# Reading a nanobody interface with dynein light chain

Target, dynein light chain from a Panagrolaimomorpha nematode: MENKNVAAGADSDAQDTSKSRKVSIKASEMSVEMMEKAVLLADEAMQKYNDDGDIAQHIKNGFDLMCPPWHCVVGRKFSSLITHEHGYFLYFFIGKLACVLFKARD

Starting binder, a nanobody: QVQLQESGGGLVQAGGSLRLSCAASGRDFNITEMGWYRQAPGKERELVATIDKRGKTKYADSVRGRFTIARDNAKNTVYLQMNSLNPEDTAVYYCNAERPAKPGGFELEYWGQGTQVTVSS

Modelled complex:
């Protein structure tokens, strides 16, 4: 069995960056430019929506303008194990939200 | 992407010393601050020391006078000299690096995988 990345889920012990404009990058195979786009989309979504599903949809919609399809998971308590396409994975925290963004393997 | 690689952890007797190292690798980033945090089982991660690219340092009160942080900007490497260790210093020590992000004034922060320091009595 081969794991490319394991995206740890969110729980009550997750890093909280709400006091500053810090974004914790837990794992990345993306350029700084792509990470900045993901952070921008997450920040925009958090200003517009309270629901984590709506936030995930907003980020996915933004990324699907480039090389669709993308997958996005957003939440405060979850676990996951993800196999992804090399070069297309980002796992980060903004505030208390955990965000995972990736492309699945062909 | 930036990757942080810690080294130098291990088992040491009380009163002993260890030197931790953390090298940042990857594409050239504008890393403005590096530091060390630690987490003992069942406790929150806490600041140990930070150093910015101009050499300005900050230390937790619990380590002031015993630990020294230093930075080699040419190698994007931070060091933590830990002297006079006691069992309460036992923890996983994590390297941290920060850089600015655009837009919105965000800072991106990166963490190493951690290195175990165990101080026996």
């Amino acid at each position: 069995m081969e794991n490319k990345n394991v995206a740890a889920g969110a729980d009550s012990d997750a890093q909280d960056t709400s006091k500053s404009r810090k974004v914790s990058i837990k794992a990345s195979e993306m350029s700084v430019e792509m990470m900045e786009k993901a952070v921008l989309l997450a920040d925009e979504a958090m200003q517009k929506y309270n629901d984590d599903g709506d936030i995930a949809q907003h980020i996915k919609n933004g990324f699907d303008l480039m090389c669709p399809p993308w997958h996005c998971v957003v939440g405060r308590k979850f676990s996951s194990l993800i196999t992804h396409e090399h070069g297309y994975f980002l796992y980060f925290f903004i505030g208390k939200l955990a965000c995972v963004l990736f492309k699945a393997r062909d | 992407q930036v990757q942080l690689q810690e080294s130098g952890g291990g088992l040491v007797q009380a009163g002993g010393s260890l030197r931790l190292s953390c090298a940042a690798s990857g594409r050239d980033f504008n890393i403005t601050e590096m530091g060390w945090y630690r987490q003992a089982p069942g406790k929150e991660r806490e600041l140990v020391a930070t150093i910015d690219k101009r050499g300005k340092t900050k230390y937790a009160d619990s380590v002031r006078g015993r630990f020294t942080i230093a930075r080699d900007n040419a190698k994007n490497t931070v060091y933590l000299q830990m002297n006079s260790l006691n069992p309460e210093d036992t923890a996983v020590y994590y390297c941290n690096a920060e850089r600015p992000a655009k837009p919105g004034g965000f800072e991106l922060e990166y963490w190493g995988q951690g290195t175990q320091v165990t101080v026996s009595s």

The site spans a target strand around Arg21 to Ile25, a helix bearing Val32, Glu36, Val39, Leu40 and Asp43, and the nearby N-terminal stretch. The binder's CDR3 loop pairs backbone to backbone with the strand, while its Phe106 sits between strand and helix.

All structures and binding effects here are computed, not measured, and may be mistaken. Numbering runs sequentially along each chain, without an antibody scheme. Edits are always to the binder, and the residues they contact are the target's. Each variant is compared with the current lead, initially the starting binder.

## Variant 1

Q: If alanine 101 to glycine and glycine 104 to leucine were the only edits, would predicted binding stay the same?

A: No, it would decrease. In CDR3, position 101 still only grazes target Glu36. Leu104 keeps the backbone hydrogen bond to Arg21 and adds packing on Leu40 and Asp43. The contacts do not explain the loss, though the loop may need glycine's flexibility at 104.

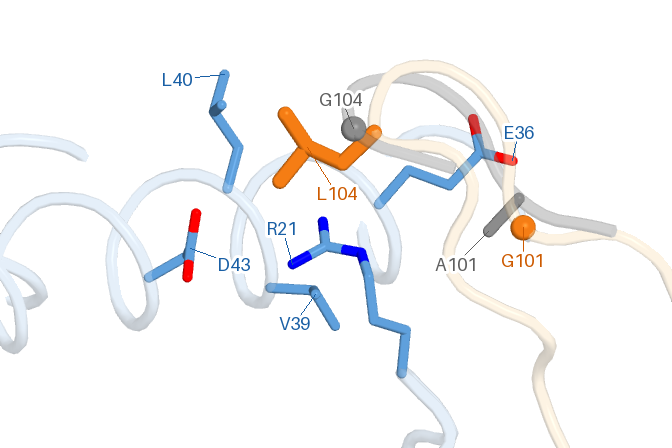
Glycine 104 to leucine and alanine 101 to glycine, with old side chains gray, new ones orange and target Arg21, Glu36, Leu40 and Asp43 blue. Here and below, any dashes link polar atoms that lie close in one sampled model; the discussion ignores those that don't recur across predictions.

## Variant 2

Q: Up, down or flat: how do lysine 102 to proline, phenylalanine 106 to arginine and leucine 108 to phenylalanine affect predicted binding?

A: Down. Arg106 gains a salt bridge with target Asp43 but leaves Ile94, and Phe108 reaches further onto the helix. Pro102 replaces a backbone hydrogen bond to Glu36 with packing, and binder Pro103 and Gly104 lose their contacts. The disturbed loop may outweigh the gains.

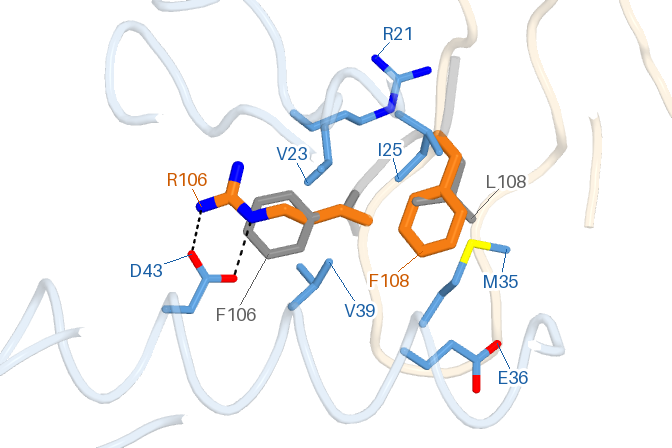
Phenylalanine 106 to arginine and leucine 108 to phenylalanine near target Val23, Ile25, Val39 and Asp43.

## Variant 3

Q: Do phenylalanine 29 to leucine, arginine 99 to tyrosine and proline 103 to tyrosine favor or disfavor predicted binding?

A: Neither, it seems. Position 29, in CDR1, makes no lasting contact either way. In a shifted pose, Tyr99 settles onto target Val32 while Tyr103 gives up proline's packing on Leu40, so the changes may cancel.

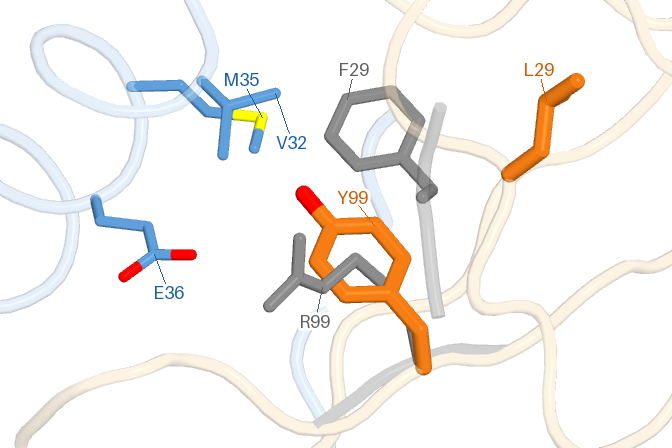
Arginine 99 to tyrosine and phenylalanine 29 to leucine, old binder overlaid on the new pose, with target Val32, Met35 and Glu36.

## Variant 4

Q: With glutamate 98 to serine, alanine 101 to lysine and phenylalanine 106 to glutamate, would predicted binding hold steady?

A: No, it would fall sharply, with no reliable pose. Serine cannot keep Glu98's salt bridge to target Lys22. Glu106 would put a negative charge beside Asp43 and hydrophobic Val23, Val39 and Ile94, a plausible but unisolated cause.

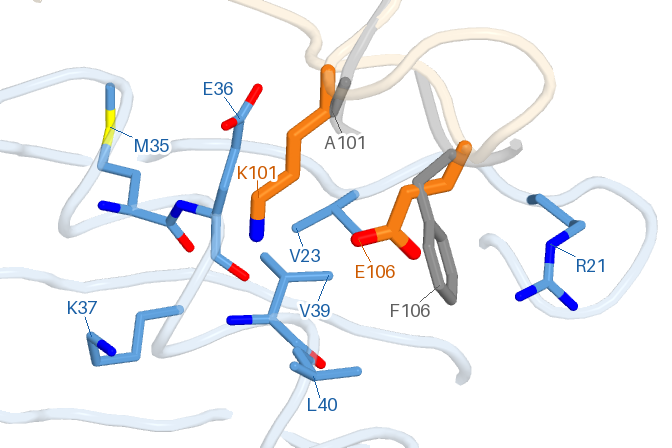
Phenylalanine 106 to glutamate and alanine 101 to lysine, laid on the earlier pose near target Arg21, Val23, Glu36 and Val39.

## Variant 5

Q: Up, down or flat: where do glycine 105 to asparagine and glutamate 107 to alanine take predicted binding?

A: Up, and both edits enter the current lead. Asn105 forms a backbone hydrogen bond with target Arg21, which Gly105 only brushed, while Gly104 loses its own. Ala107 keeps the strand pairing and adds packing on Thr17. As the pose shifts, binder Thr32, Glu98 and Pro100 also reach Thr17, suggesting that a smaller residue at 107 makes room for it.

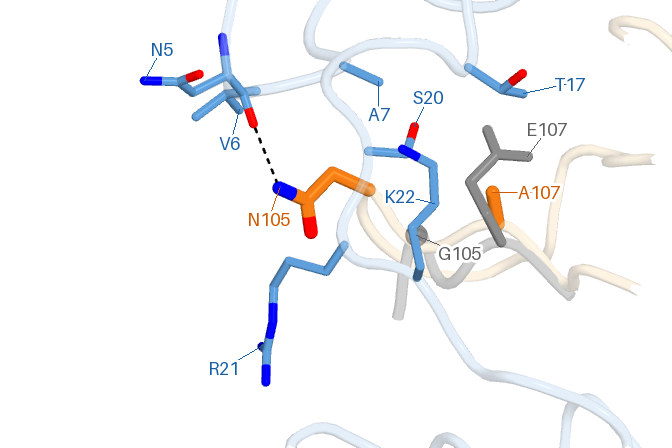
Glutamate 107 to alanine and glycine 105 to asparagine, old binder overlaid on the new pose, with target Thr17, Arg21 and Lys22.

## Variant 6

Q: Are alanine 101 to isoleucine, lysine 102 to proline and phenylalanine 106 to tyrosine predicted to favor binding or disfavor it?

A: They strongly disfavor it, and no dependable pose emerges. Lys102 donated a backbone hydrogen bond to target Glu36, which proline, lacking an amide hydrogen, cannot do. The three edits' effects cannot be separated.

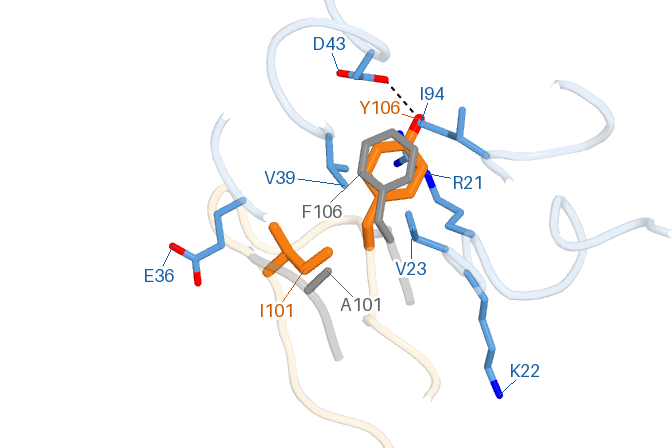
Phenylalanine 106 to tyrosine and alanine 101 to isoleucine near target Val23, Glu36, Val39 and Asp43.

## Variant 7

Q: If arginine 27 to phenylalanine, lysine 102 to serine and alanine 107 to tryptophan were made together, would predicted binding stay the same?

A: No, it would drop steeply. CDR1's Phe27 finds no stable partner, and Ser102 loses the bond to target Glu36. Trp107 keeps the strand pairing but leaves Thr17, as do binder Thr32 and Glu98. Its bulk may crowd Thr17 out.

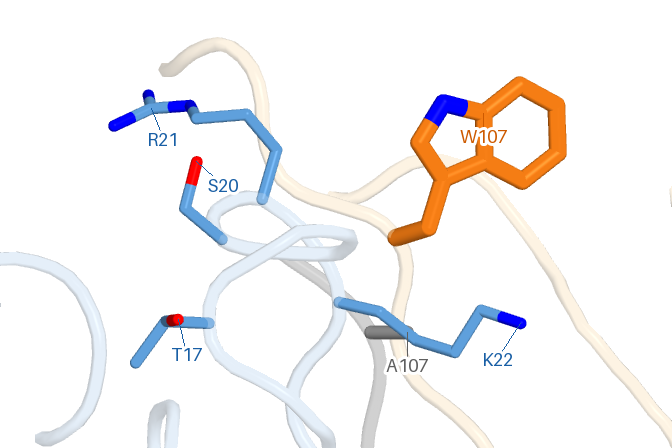
Alanine 107 to tryptophan beside target Thr17, Ser20, Arg21 and Lys22.

## Variant 8

Q: Up, down or flat: what do glutamate 33 to leucine, glutamate 98 to glutamine and phenylalanine 106 to tyrosine do to predicted binding?

A: Up, and all three join the current lead. Tyr106 keeps phenylalanine's packing and adds a hydrogen bond to target Asp43, suiting a hydrophobic pocket with an acidic rim. CDR1's Leu33 packs on Ser18, which glutamate scarcely reached. Gln98 gives up the Lys22 salt bridge but keeps its packing there and its bond to Thr17. The pose shifts, and no edit can take sole credit.

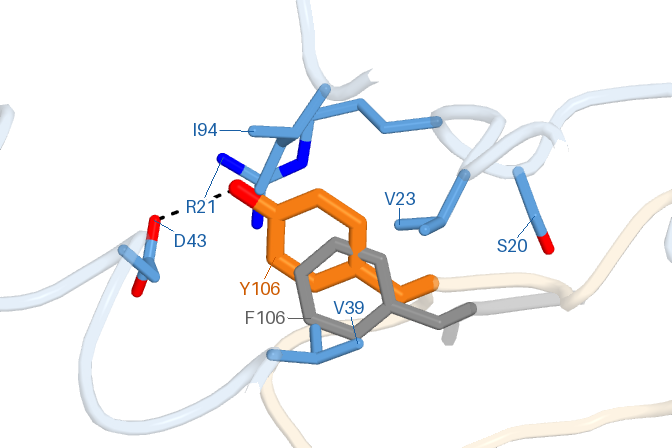
Phenylalanine 106 to tyrosine among target Arg21, Val23, Val39, Asp43 and Ile94.

## Variant 9

Q: Do phenylalanine 29 to leucine, glutamine 98 to glutamate and asparagine 105 to tyrosine favor or disfavor predicted binding?

A: They disfavor it heavily, leaving the pose uncertain. Leu29 and Glu98 were each tolerated earlier, so suspicion falls on Tyr105. It may disrupt the backbone bond that asparagine made with target Arg21.

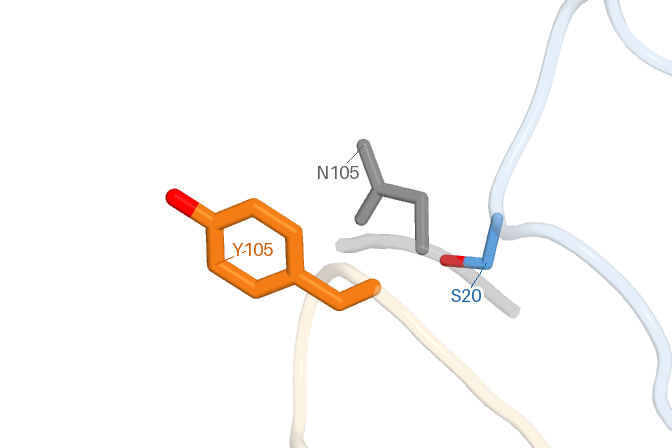
Asparagine 105 to tyrosine near target Ser20.

## Variant 10

Q: Given lysine 56 to serine, alanine 101 to isoleucine and lysine 102 to proline, would predicted binding be unchanged?

A: No, it would decrease greatly. Position 56, in CDR2, stays off the target. Ile101 gains packing on target Val23, Glu36 and Val39, but Pro102 loses the Glu36 bond and, as the pose moves, binder Arg99 leaves Val32. Added hydrophobic contact apparently cannot compensate.

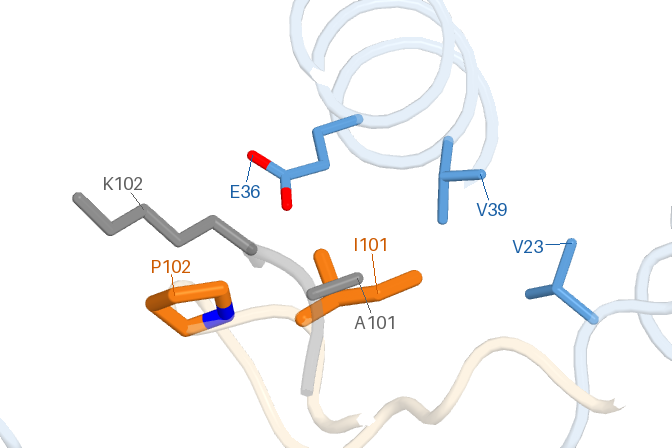
Alanine 101 to isoleucine and lysine 102 to proline beside target Val23, Glu36 and Val39.

## Variant 11

Q: Up, down or flat: how does predicted binding respond to phenylalanine 29 to leucine, proline 103 to phenylalanine and leucine 108 to asparagine?

A: Far down, without a credible pose. Pro103 rested on target Val39 and Leu40, and Leu108 on Val23, Ile25 and Met35. Since an aromatic residue at 103 was tolerated earlier, polar Asn108 on a hydrophobic patch seems the likelier problem.

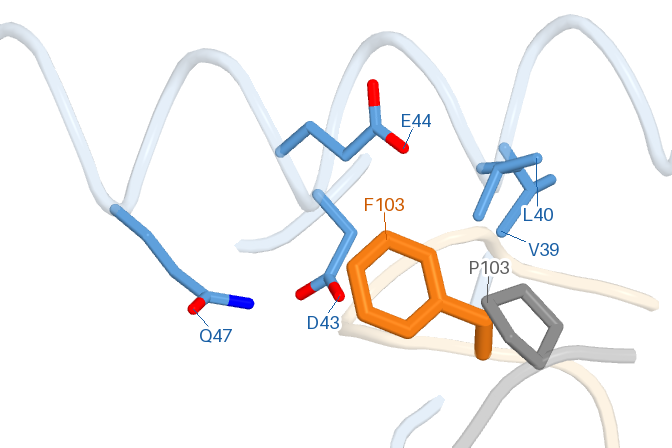
Proline 103 to phenylalanine, laid on the earlier pose near target Val39, Leu40 and Asp43.

## Variant 12

Q: Are threonine 32 to leucine, glycine 104 to alanine and tyrosine 106 to tryptophan expected to favor binding or disfavor it?

A: They disfavor it greatly. Neither CDR1's Leu32 nor Ala104 holds a contact in the shifted pose. Trp106 still bonds to target Asp43 but misses Ile94, so its larger ring may seat poorly. Losing glycine at 104 could also matter.

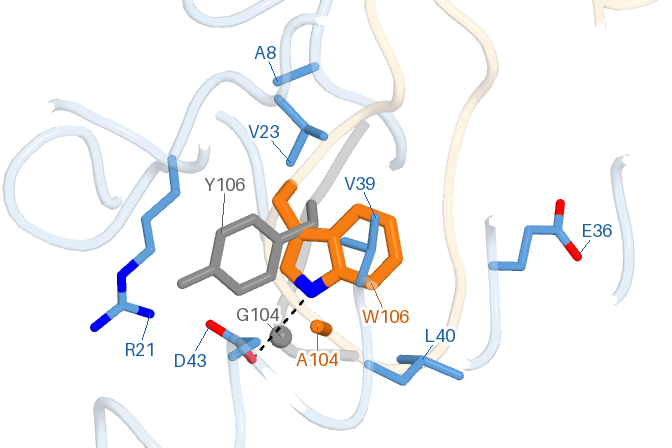
Tyrosine 106 to tryptophan and glycine 104 to alanine, old binder overlaid on the new pose, with target Arg21, Val23, Val39 and Asp43.

## Variant 13

Q: If leucine 33 to valine, alanine 107 to valine and tyrosine 110 to phenylalanine were the only differences, would predicted binding stay the same?

A: No, it would decrease. Val107 adds packing on target Ser20 and Lys22, and Phe110 adds Met35 to its Ile25 contact. However, the shorter Val33 misses Ser18, and the shifted pose pulls binder Gln98 off Lys22 and Gln1 off Ser28. These losses may dominate.

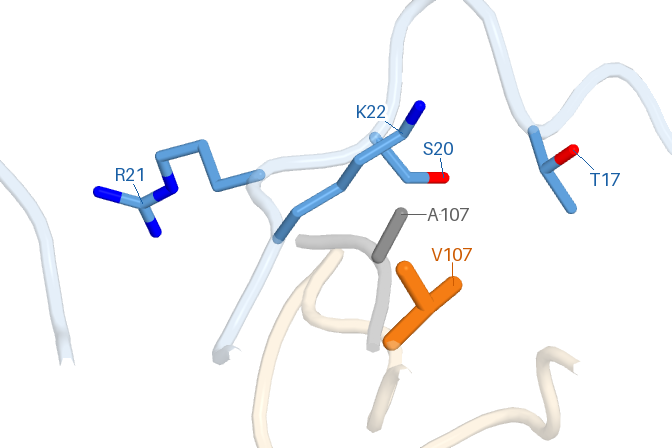
Alanine 107 to valine beside target Thr17, Ser20, Arg21 and Lys22.

## Variant 14

Q: Up, down or flat: how do isoleucine 31 to phenylalanine and lysine 102 to proline affect predicted binding?

A: Sharply down. Position 31, in CDR1, has no lasting contact either way. Pro102 packs on target Glu36 but loses the hydrogen bond, and binder Leu108 slips off Met35. Proline is a recurring suspect, although Phe31 could act indirectly.

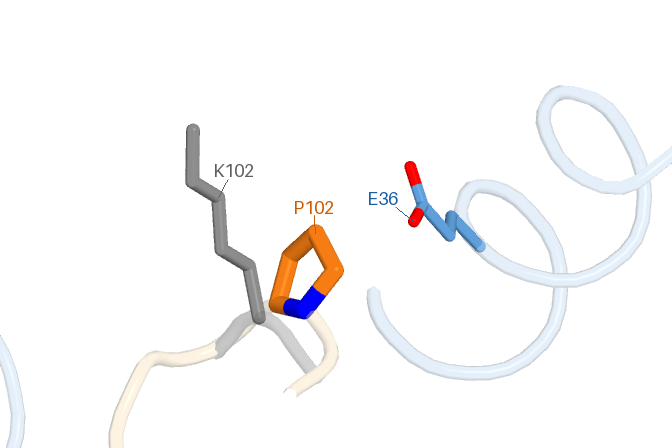
Lysine 102 to proline beside target Glu36.

## Variant 15

Q: Do alanine 101 to isoleucine and glycine 104 to threonine favor or disfavor predicted binding?

A: They strongly disfavor it. Both new side chains reach target Leu40, and Ile101 also covers Glu36 and Val39. Yet binder Lys102 loses its Glu36 bond, Pro103 leaves Leu40 and Leu108 leaves Met35. The branched residues seem to displace their neighbors.

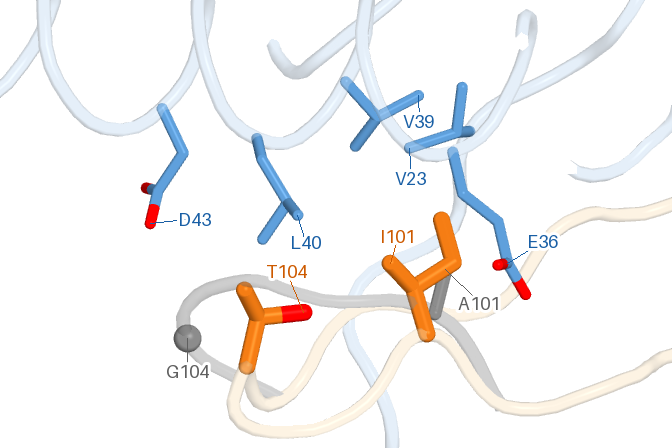
Alanine 101 to isoleucine and glycine 104 to threonine, old binder overlaid on the new pose, with target Glu36, Val39 and Leu40.

## Variant 16

Q: With asparagine 30 to glutamate, threonine 32 to leucine and asparagine 105 to serine, would predicted binding hold steady?

A: No, it would plunge, and the pose becomes unreliable. The two CDR1 residues only skimmed the target's N-terminal stretch, and Asn105 bound Arg21 through its backbone. Those contacts offer no clear explanation.

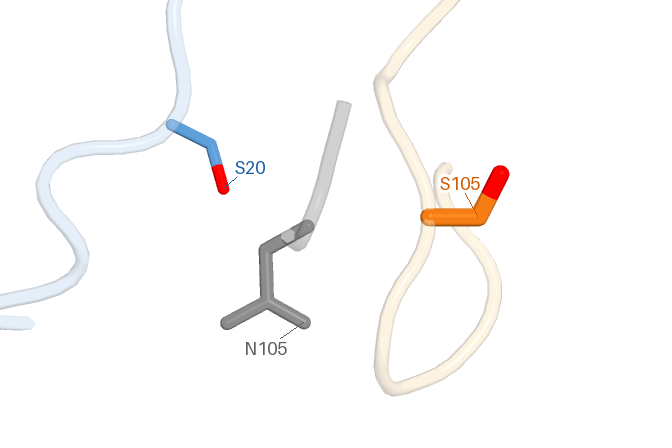
Asparagine 105 to serine near target Ser20.

## Variant 17

Q: Up, down or flat: where do leucine 33 to isoleucine, leucine 108 to phenylalanine and tyrosine 110 to isoleucine take predicted binding?

A: Far down, with no trustworthy pose. The original residues packed on target Ser18, the Val23 patch and Ile25, respectively. All three replacements are hydrophobic, suggesting that shape matters too.

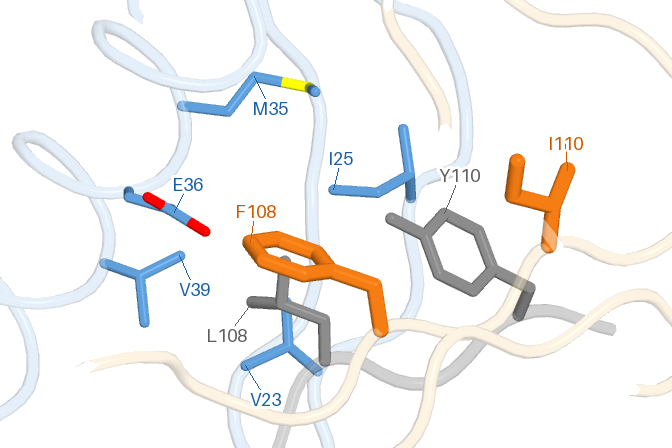
Leucine 108 to phenylalanine and tyrosine 110 to isoleucine near target Val23, Ile25 and Met35.

## Variant 18

Q: Do phenylalanine 29 to leucine and arginine 54 to glycine favor or disfavor predicted binding?

A: Neither, it seems. Position 29 again stays clear, while CDR2's Gly54 gives up arginine's packing and salt bridge with target Asp13. That peripheral pairing apparently contributes little, and the current lead stands.

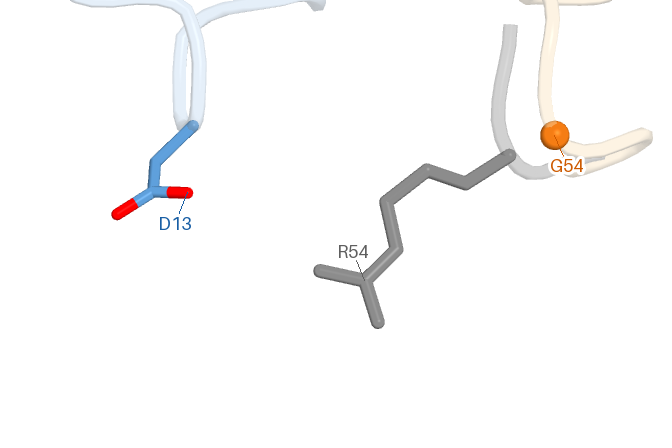
Arginine 54 to glycine near target Asp13.

## Variant 19

Q: If glutamine 98 to arginine, tyrosine 106 to arginine and leucine 108 to lysine were the only edits, would predicted binding stay the same?

A: No, it would fall steeply, with no convincing pose. Arg98 would bring positive charge toward target Lys22, while Arg106 and Lys108 would put it against the hydrophobic surface around Val23. Any of these could contribute.

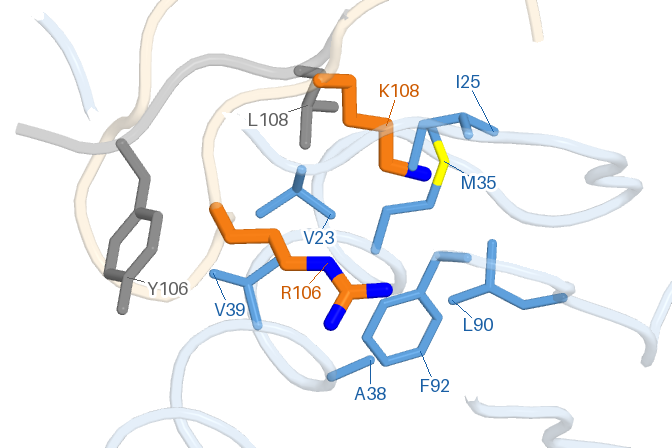
Tyrosine 106 to arginine and leucine 108 to lysine, laid on the earlier pose near target Val23, Ile25, Met35 and Val39.

## What this target wants

The best design is variant 8, which carries Leu33, Gln98, Asn105, Tyr106 and Ala107. It has a confidently modelled interface and is predicted to bind far better than the start.

Final sequence: QVQLQESGGGLVQAGGSLRLSCAASGRDFNITLMGWYRQAPGKERELVATIDKRGKTKYADSVRGRFTIARDNAKNTVYLQMNSLNPEDTAVYYCNAQRPAKPGNYALEYWGQGTQVTVSS

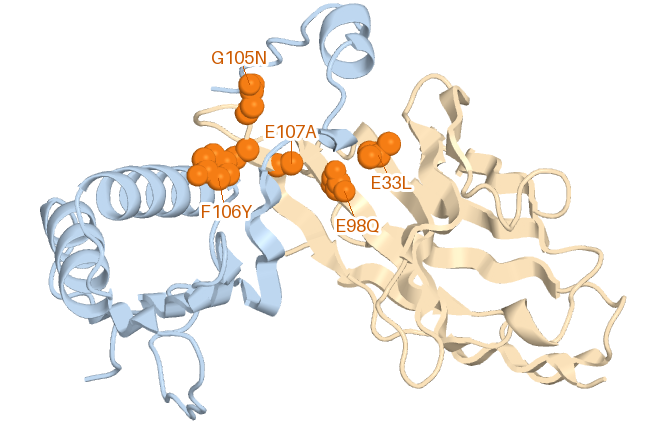
The final complex, with target pale blue, binder pale orange and side chains that differ from the start as orange spheres.

The predictions favor a CDR3 that pairs through binder positions 105, 107 and 109 with target Arg21, Val23 and Ile25. Tyrosine at 106 suits the pocket, packing as far as Ile94 and bonding to Asp43. Leucine at 108 and tyrosine at 110 cover the neighboring hydrophobic patch. Asparagine at 105, a small alanine at 107, glutamine at 98 and leucine at 33 complete the favored set, the last three engaging target Thr17 or Ser18.

At the loop's tip, the predictions favor keeping Ala101, Gly104 and Lys102, whose backbone bonds to target Glu36. They argue against proline at 102, branched residues at 101 or 104, bulk at 107, and charge at 106 or 108, even where new contacts appear. Because edits always come in groups, these preferences for individual positions remain inferences.